The target is a bacterial DNA-binding transcriptional regulator of the ArsR family.

Target sequence: MKEPIKLNVEDLDAFSVEIELMSNFFKMLADPTRLRILLFLGDEEICVNDIASGINMTKSAVSHQLALLRTARLIKNRKVGKEVYYSLADEHVKVLIEAAFEHVNEK

Starting binder: SRMERFYEFLIEKFDEMLEELDPEEALIFGALLSLVYGFVASALGMDEETTQRRSSYFFERGMERFRS

In silico complex, binder last:
């Protein structure tokens, strides 16, 4: 980014509620365990047990993280019988996570 | 309304940035703004259809810049 986004004091005050919500969104995203889950999901639709096995965590710990990710609208679920399957919420999440991961690994 | 002003402000600032971002940056920031706006709009009670439609603006603009 070559030129910074500039906000004046009036814009900051006018959008104080939105800014607080933006902060909450970033707090939900800024966690190594949650980022691992998002990267593990990729293009797949995966149940809790398989997520837990894949990232070497307990089912209980993963379920807690999935609840937070759902609150942030980063994942969605689909119930199949008594099983619940999780996937990335949409293509926008996929693009963000994959592009950010590749960018960090380039240099 | 407050959400209209926020949406219009983000559109204006993102459109200004697109001229200066390289293609990969445009894609990443477009996706990021889409998700941030979607979270904020949903938290403030906007209906899902409108939220998705408005969020998609940022993603589509970033993608257009990436493809160009």
């Amino acid at each position: 980014m070559k030129e910074p986004i500039k906000l004046n004091v009036e814009d900051l005050d006018a959008f104080s509620v939105e800014i607080e919500l933006m902060s909450n969104f970033f707090k939900m995203l800024a966690d190594p365990t949650r980022l691992r889950i998002l990267l593990f999901l990729g293009d797949e639709e995966i149940c809790v047990n398989d997520i837990a096995s894949g990232i070497n965590m307990t089912k209980s710990a993963v379920s807690h993280q999935l609840a937070l990710l759902r609150t942030a609208r980063l994942i969605k679920n689909r119930k199949v019988g008594k099983e619940v399957y999780y996937s990335l919420a949409d293509e926008h999440v996929k693009v963000l996570i994959e592009a950010a991961f590749e960018h960090v690994n380039e240099k | 309304s407050r959400m209209e002003r926020f949406y219009e402000f983000l559109i204006e600032k993102f459109d200004e940035m697109l001229e200066e971002l390289d293609p990969e940056e445009a894609l990443i920031f477009g996706a990021l703004l889409s998700l941030v706006y979607g979270f904020v709009a949903s938290a403030l009670g906007m209906d899902e259809e409108t939220t998705q439609r408005r969020s998609s603006y940022f993603f589509e603009r970033g993608m257009e810049r990436f493809r160009s």

All structures and changes in binding here are predictions, not measurements.

## Step 1: V36A

Problem: Val36, in the binder's second helix, packs against the target's Met22, Phe25 and Phe26. Would V36A be predicted to disrupt binding?

Solution: No, it enhances predicted binding. Ala36 keeps both phenylalanines and gives up Met22, while binder Ile28 reaches target His103. A smaller side chain may let the helix settle better. This becomes the template, the best design so far, on which new mutations are made and judged.

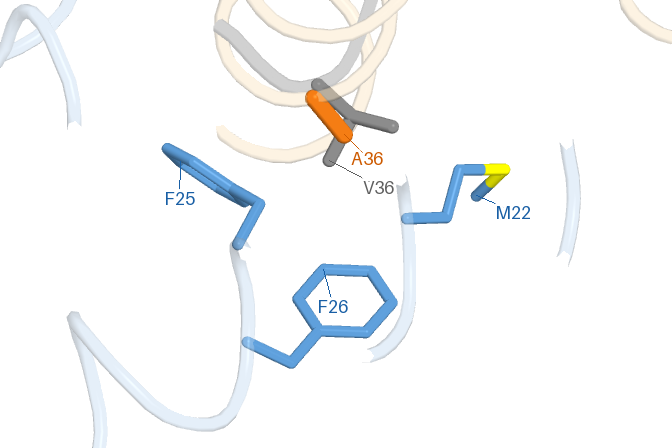
V36A beside target Met22, Phe25 and Phe26, with the old side chain gray, the new one orange and target residues blue. Dashes in these pictures mark polar contacts in a single prediction; the text goes by what most predictions agree on, which may be fewer bonds.

## Step 2: R5Y

Problem: Binder Arg5, in the first helix, forms a salt bridge with target Asp11 and touches Phe15. What is R5Y's predicted effect on binding?

Solution: None. Tyr5 keeps Phe15 but loses the salt bridge, which therefore seems dispensable. The template stands.

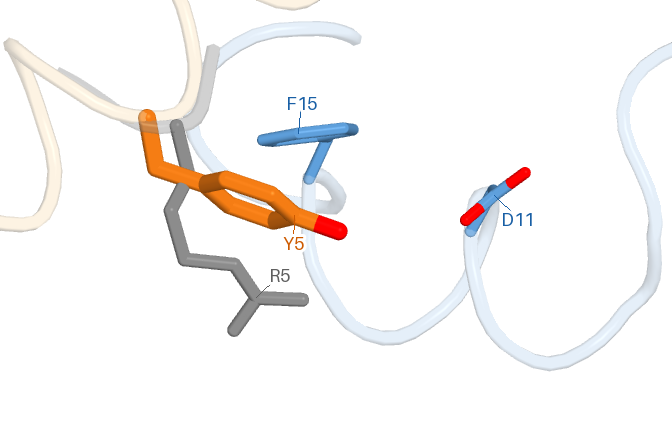
R5Y with target Asp11 and Phe15.

## Step 3: F9I and I28W

Problem: Binder Phe9, in the first helix, contacts target Leu7 and Phe15; binder Ile28, in the second, contacts Ala99, Ala100 and His103. Would I regret ordering F9I with I28W?

Solution: Probably; predicted binding gets far worse. Ile9 keeps both partners and adds target Ile5, while Trp28 retains only Ala99. Tryptophan may be too bulky here, but either mutation could be responsible. Neither is kept.

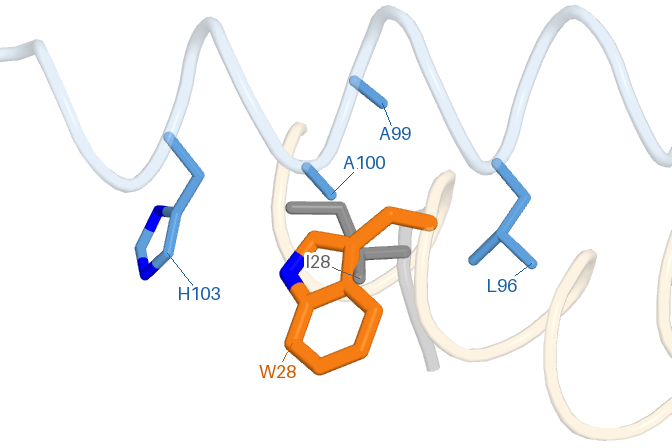
I28W with target Leu96, Ala99, Ala100 and His103.

## Step 4: A31N

Problem: Ala31, in the binder's second helix, rests on target Leu96. Would A31N disrupt binding in the model?

Solution: Yes, modelled binding weakens, so alanine stays. Asn31 adds target His92 and Val95, but binder Ser34 loses its hydrogen bond to His92. The larger side chain probably crowds this spot.

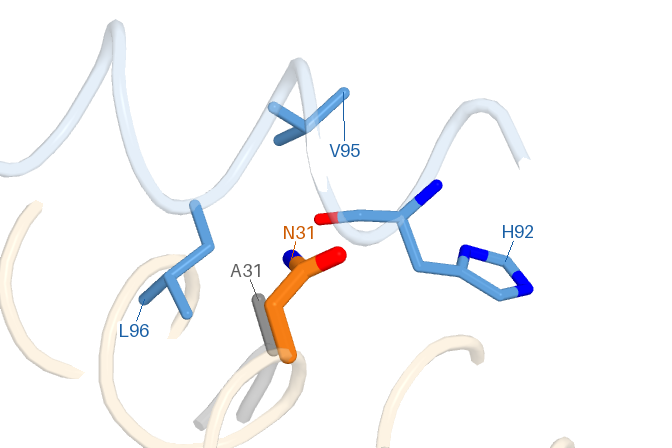
A31N with target His92, Val95 and Leu96.

## Step 5: E8Q and L35A

Problem: Binder Glu8, in the first helix, touches target Ile5; binder Leu35, in the second, nestles among Phe25, His92, Val93 and Leu96. What verdict describes the computed binding effect of E8Q with L35A?

Solution: Decline. Gln8 has no lasting contact, and Ala35 keeps only Phe25. An underfilled hydrophobic pocket is a plausible cause, though the mutations are not tested separately. Both are dropped.

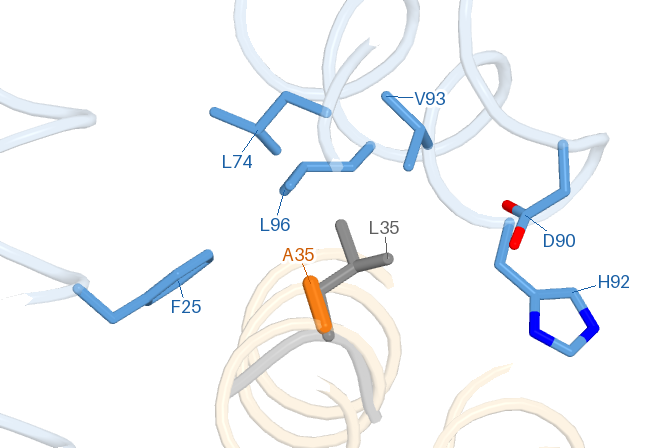
L35A with target Phe25, His92, Val93 and Leu96.

## Step 6: F39M

Problem: Phe39, in the binder's second helix, lies against target Leu21, Phe25 and Ala72. Is F39M an order I'd regret?

Solution: Probably; binding is predicted to fall sharply. Met39 loses Leu21, and binder Ala36 loses target Phe26. A flexible chain seems a poor substitute for the broad, flat ring, which stays.

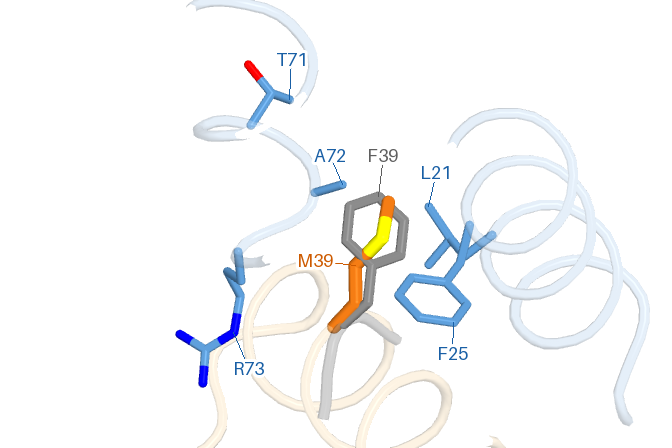
F39M with target Leu21, Phe25 and Ala72.

## Step 7: F39I

Problem: Would F39I, at the same site facing target Leu21, Phe25 and Ala72, be expected to disrupt binding?

Solution: Yes, severely, and it is discarded. The prediction finds no reliable placement for the binder, so new contacts cannot be read. Together with F39M, this suggests that hydrophobicity is insufficient without the ring's shape.

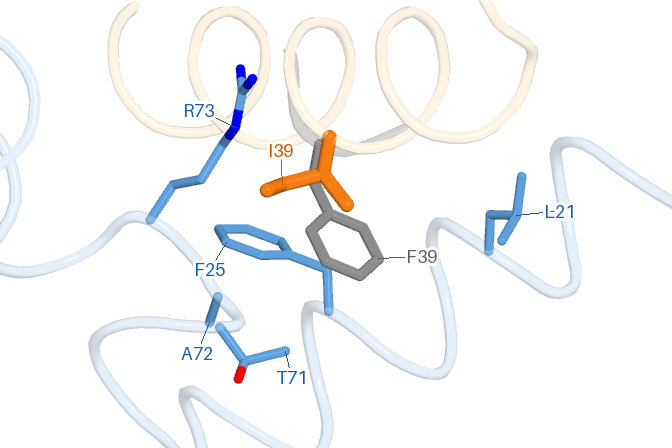
F39I with target Leu21, Phe25 and Ala72.

## Step 8: A31I

Problem: Binder Ala31 touches only Leu96 on the target. Describe the predicted binding consequence of A31I.

Solution: Decline, and a steep one. Ile31 adds target His92 and Val95, but binder Ser34 loses its hydrogen bond to His92, and binder Leu35 loses His92 and Leu96. Polar and nonpolar replacements both fare worse, which points to a lack of room. Alanine remains.

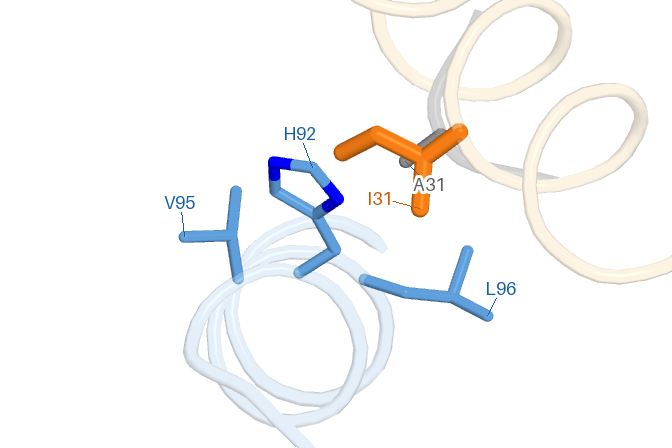
A31I with target His92, Val95 and Leu96.

## Step 9: F6M

Problem: Phe6, in the binder's first helix, packs against target Phe15, Glu18 and Met22. Would I regret ordering F6M?

Solution: Probably; computed binding is much weaker. Met6 loses Met22, and neighboring binder Phe9 loses target Phe15. The ring likely holds this hydrophobic cluster together. The template is unchanged.

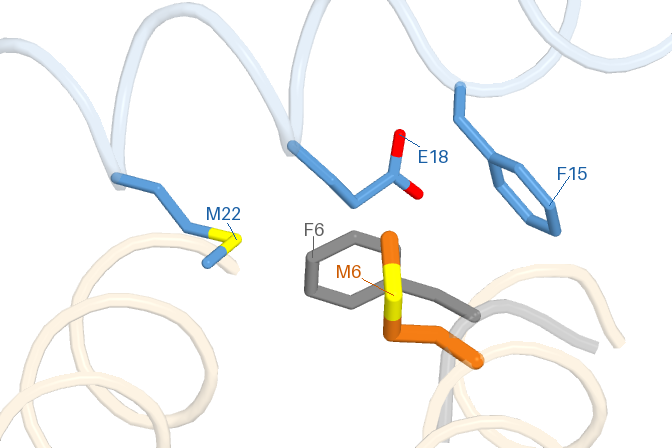
F6M with target Phe15, Glu18 and Met22.

## Step 10: F6M and I28Y

Problem: Binder Phe6 meets target Phe15, Glu18 and Met22, while binder Ile28 meets Ala99, Ala100 and His103. Would F6M with I28Y disrupt predicted binding?

Solution: Yes, predicted binding is badly disrupted, and no trustworthy arrangement of the complex emerges. F6M alone already does great damage, so tyrosine's share is unknown. Neither is carried forward.

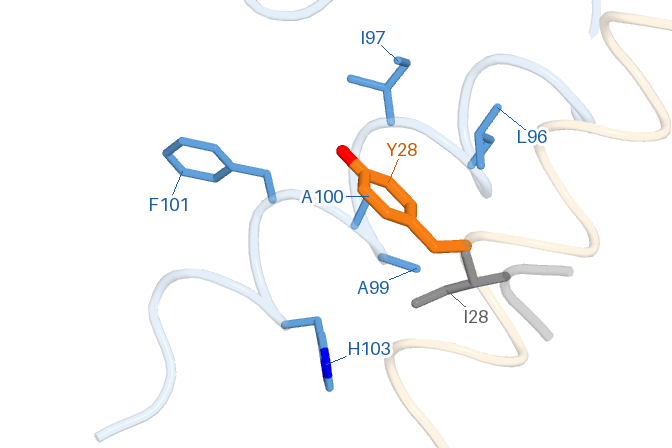
I28Y, laid onto the earlier design's pose, with target Leu96, Ala99, Ala100 and His103.

## Step 11: G38D

Problem: Gly38, in the binder's second helix, only grazes Arg73 in a target loop. What does G38D do to modelled binding?

Solution: Improvement. Asp38 packs against Arg73 and forms a salt bridge with it. Placing a negative charge beside this positive side chain probably explains the gain. G38D joins the template.

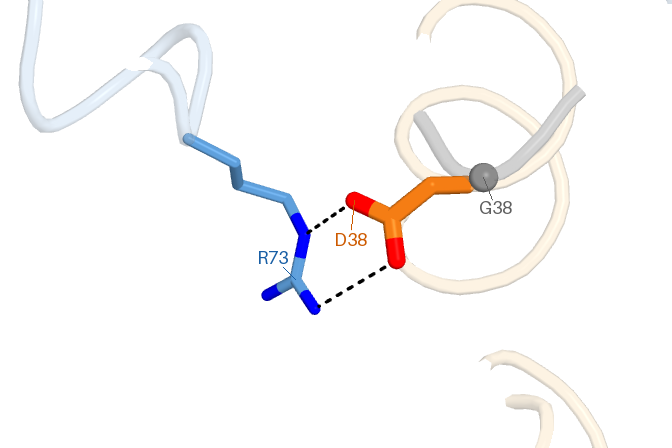
G38D with target Arg73.

## Step 12: E24S

Problem: Glu24, in the binder's second helix, touches and hydrogen-bonds to target His103 but sits near the like-charged Glu106. Is E24S something I'd regret ordering?

Solution: Not really; predicted binding is about the same. Ser24 scarcely reaches either residue, so the lost bond and the relieved repulsion may cancel. The template keeps glutamate.

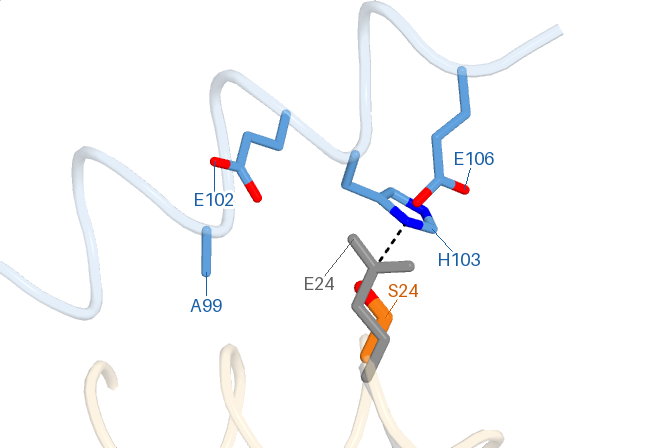
E24S with target His103 and Glu106.

## Step 13: R2Q

Problem: Arg2, in the binder's first helix, hydrogen-bonds to the backbone of target Ala14, touches Val17 and forms a salt bridge with Glu18. Would R2Q be expected to disrupt binding?

Solution: No, predicted binding looks undisturbed. Gln2 keeps the backbone bond, trades Val17 for Phe15 and hydrogen-bonds to Glu18. A neutral hydrogen-bond donor apparently suffices, but without a gain arginine stays.

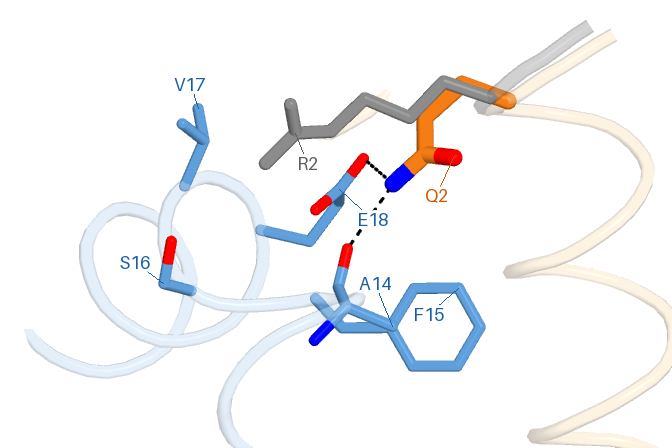
R2Q with target Ala14, Phe15, Val17 and Glu18.

## Step 14: F6Y

Problem: Binder Phe6 sits among target Phe15, Glu18 and Met22. Give a verdict on the computed binding consequence of F6Y.

Solution: Decline, by a wide margin. Tyr6 touches the same residues, so the contacts do not explain it. Perhaps the added hydroxyl is buried without a good partner. Phenylalanine is retained.

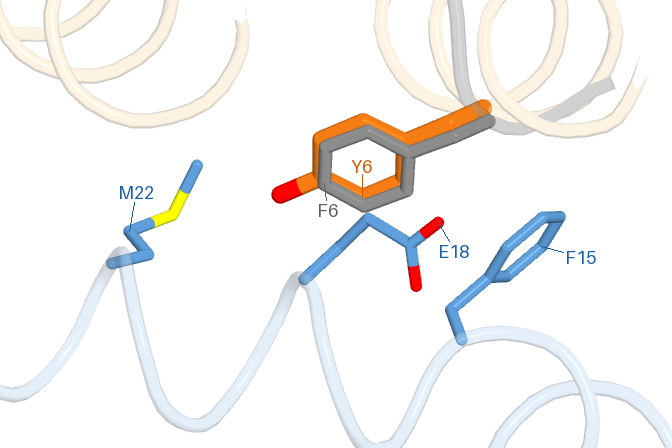
F6Y with target Phe15, Glu18 and Met22.

## Step 15: L35I

Problem: Binder Leu35 occupies the pocket of target Phe25, His92, Val93 and Leu96. Would I regret ordering L35I?

Solution: Probably; predicted binding gets worse, so leucine stays. Ile35 has the same partners, leaving the cause unclear. Branching closer to the backbone may fit the pocket or the helix less well.

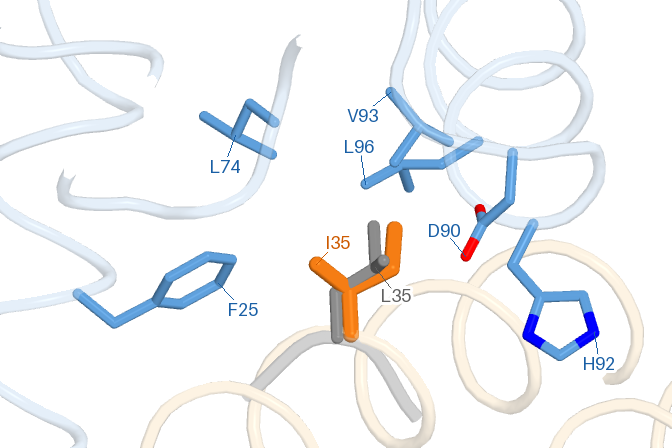
L35I with target Phe25, His92, Val93 and Leu96.

## Step 16: L35F

Problem: Would L35F, in that same pocket of target Phe25, His92, Val93 and Leu96, disrupt modelled binding?

Solution: Yes, modelled binding drops greatly, and the mutation is rejected. Phe35 keeps these partners and adds target Leu74, but binder Ser34 loses its hydrogen bond to His92. The ring probably overfills a pocket suited to leucine's size and shape.

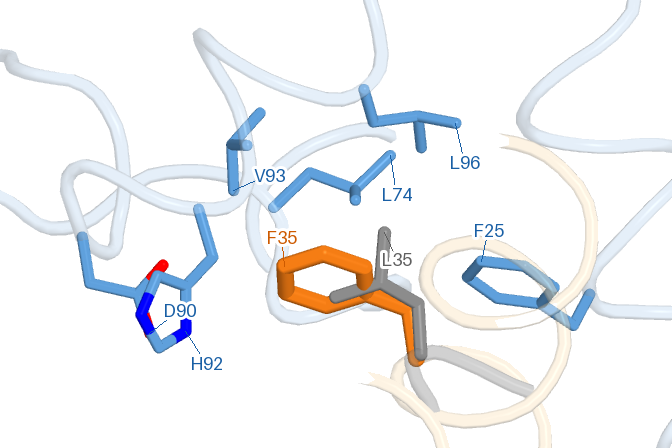
L35F with target Phe25, Leu74, His92, Val93 and Leu96.

## Step 17: E20Q and E25L

Problem: Binder Glu20, in the first helix, and Glu25, in the second, have no persistent target contacts. How do E20Q and E25L together affect predicted binding?

Solution: Improvement. Gln20 brushes target Met1, Lys2 and Glu3, Leu25 packs against His103, and binder Ile28 picks up target Ala100. Added packing or reduced negative charge may help, but neither mutation can be credited alone. Both enter the template.

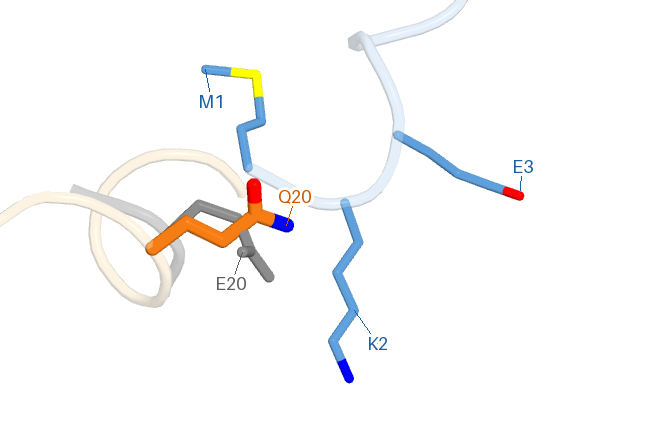
E20Q with target Met1, Lys2 and Glu3.

## What the target wants

The best design carries V36A, G38D, E20Q and E25L. It is predicted to bind far better than the starting binder, with a confidently modelled interface.

Final binder: SRMERFYEFLIEKFDEMLEQLDPELALIFGALLSLAYDFVASALGMDEETTQRRSSYFFERGMERFRS

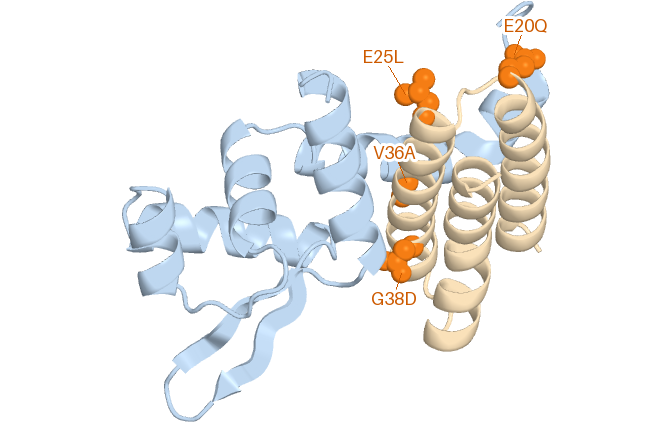
The final complex, with the target pale blue, the binder pale orange and side chains that differ from the start as orange spheres.

The predictions favor a closely fitted hydrophobic core. Binder Phe6 lies against target Phe15 and Met22, and binder Phe39 against Leu21, Phe25 and Ala72. Binder Leu35 fills the pocket of Phe25, His92, Val93 and Leu96. Small alanines suit binder position 31, facing Leu96, and position 36, facing Phe25 and Phe26.

Around this core, they favor aspartate at binder position 38 to pair with target Arg73, and Gln20 together with Leu25. Binder positions 2, 5 and 24 tolerate the replacements tried. Binder Phe9 and Ile28 are reasonable to keep, though neither is changed alone.

The predictions argue against methionine or tyrosine at binder position 6, methionine or isoleucine at 39, isoleucine or phenylalanine at 35, and larger side chains at 31. Extra contacts are no guarantee of a better fit: several bulkier variants touch more of the target yet cost the hydrogen bond between binder Ser34 and target His92, and are predicted to bind less well.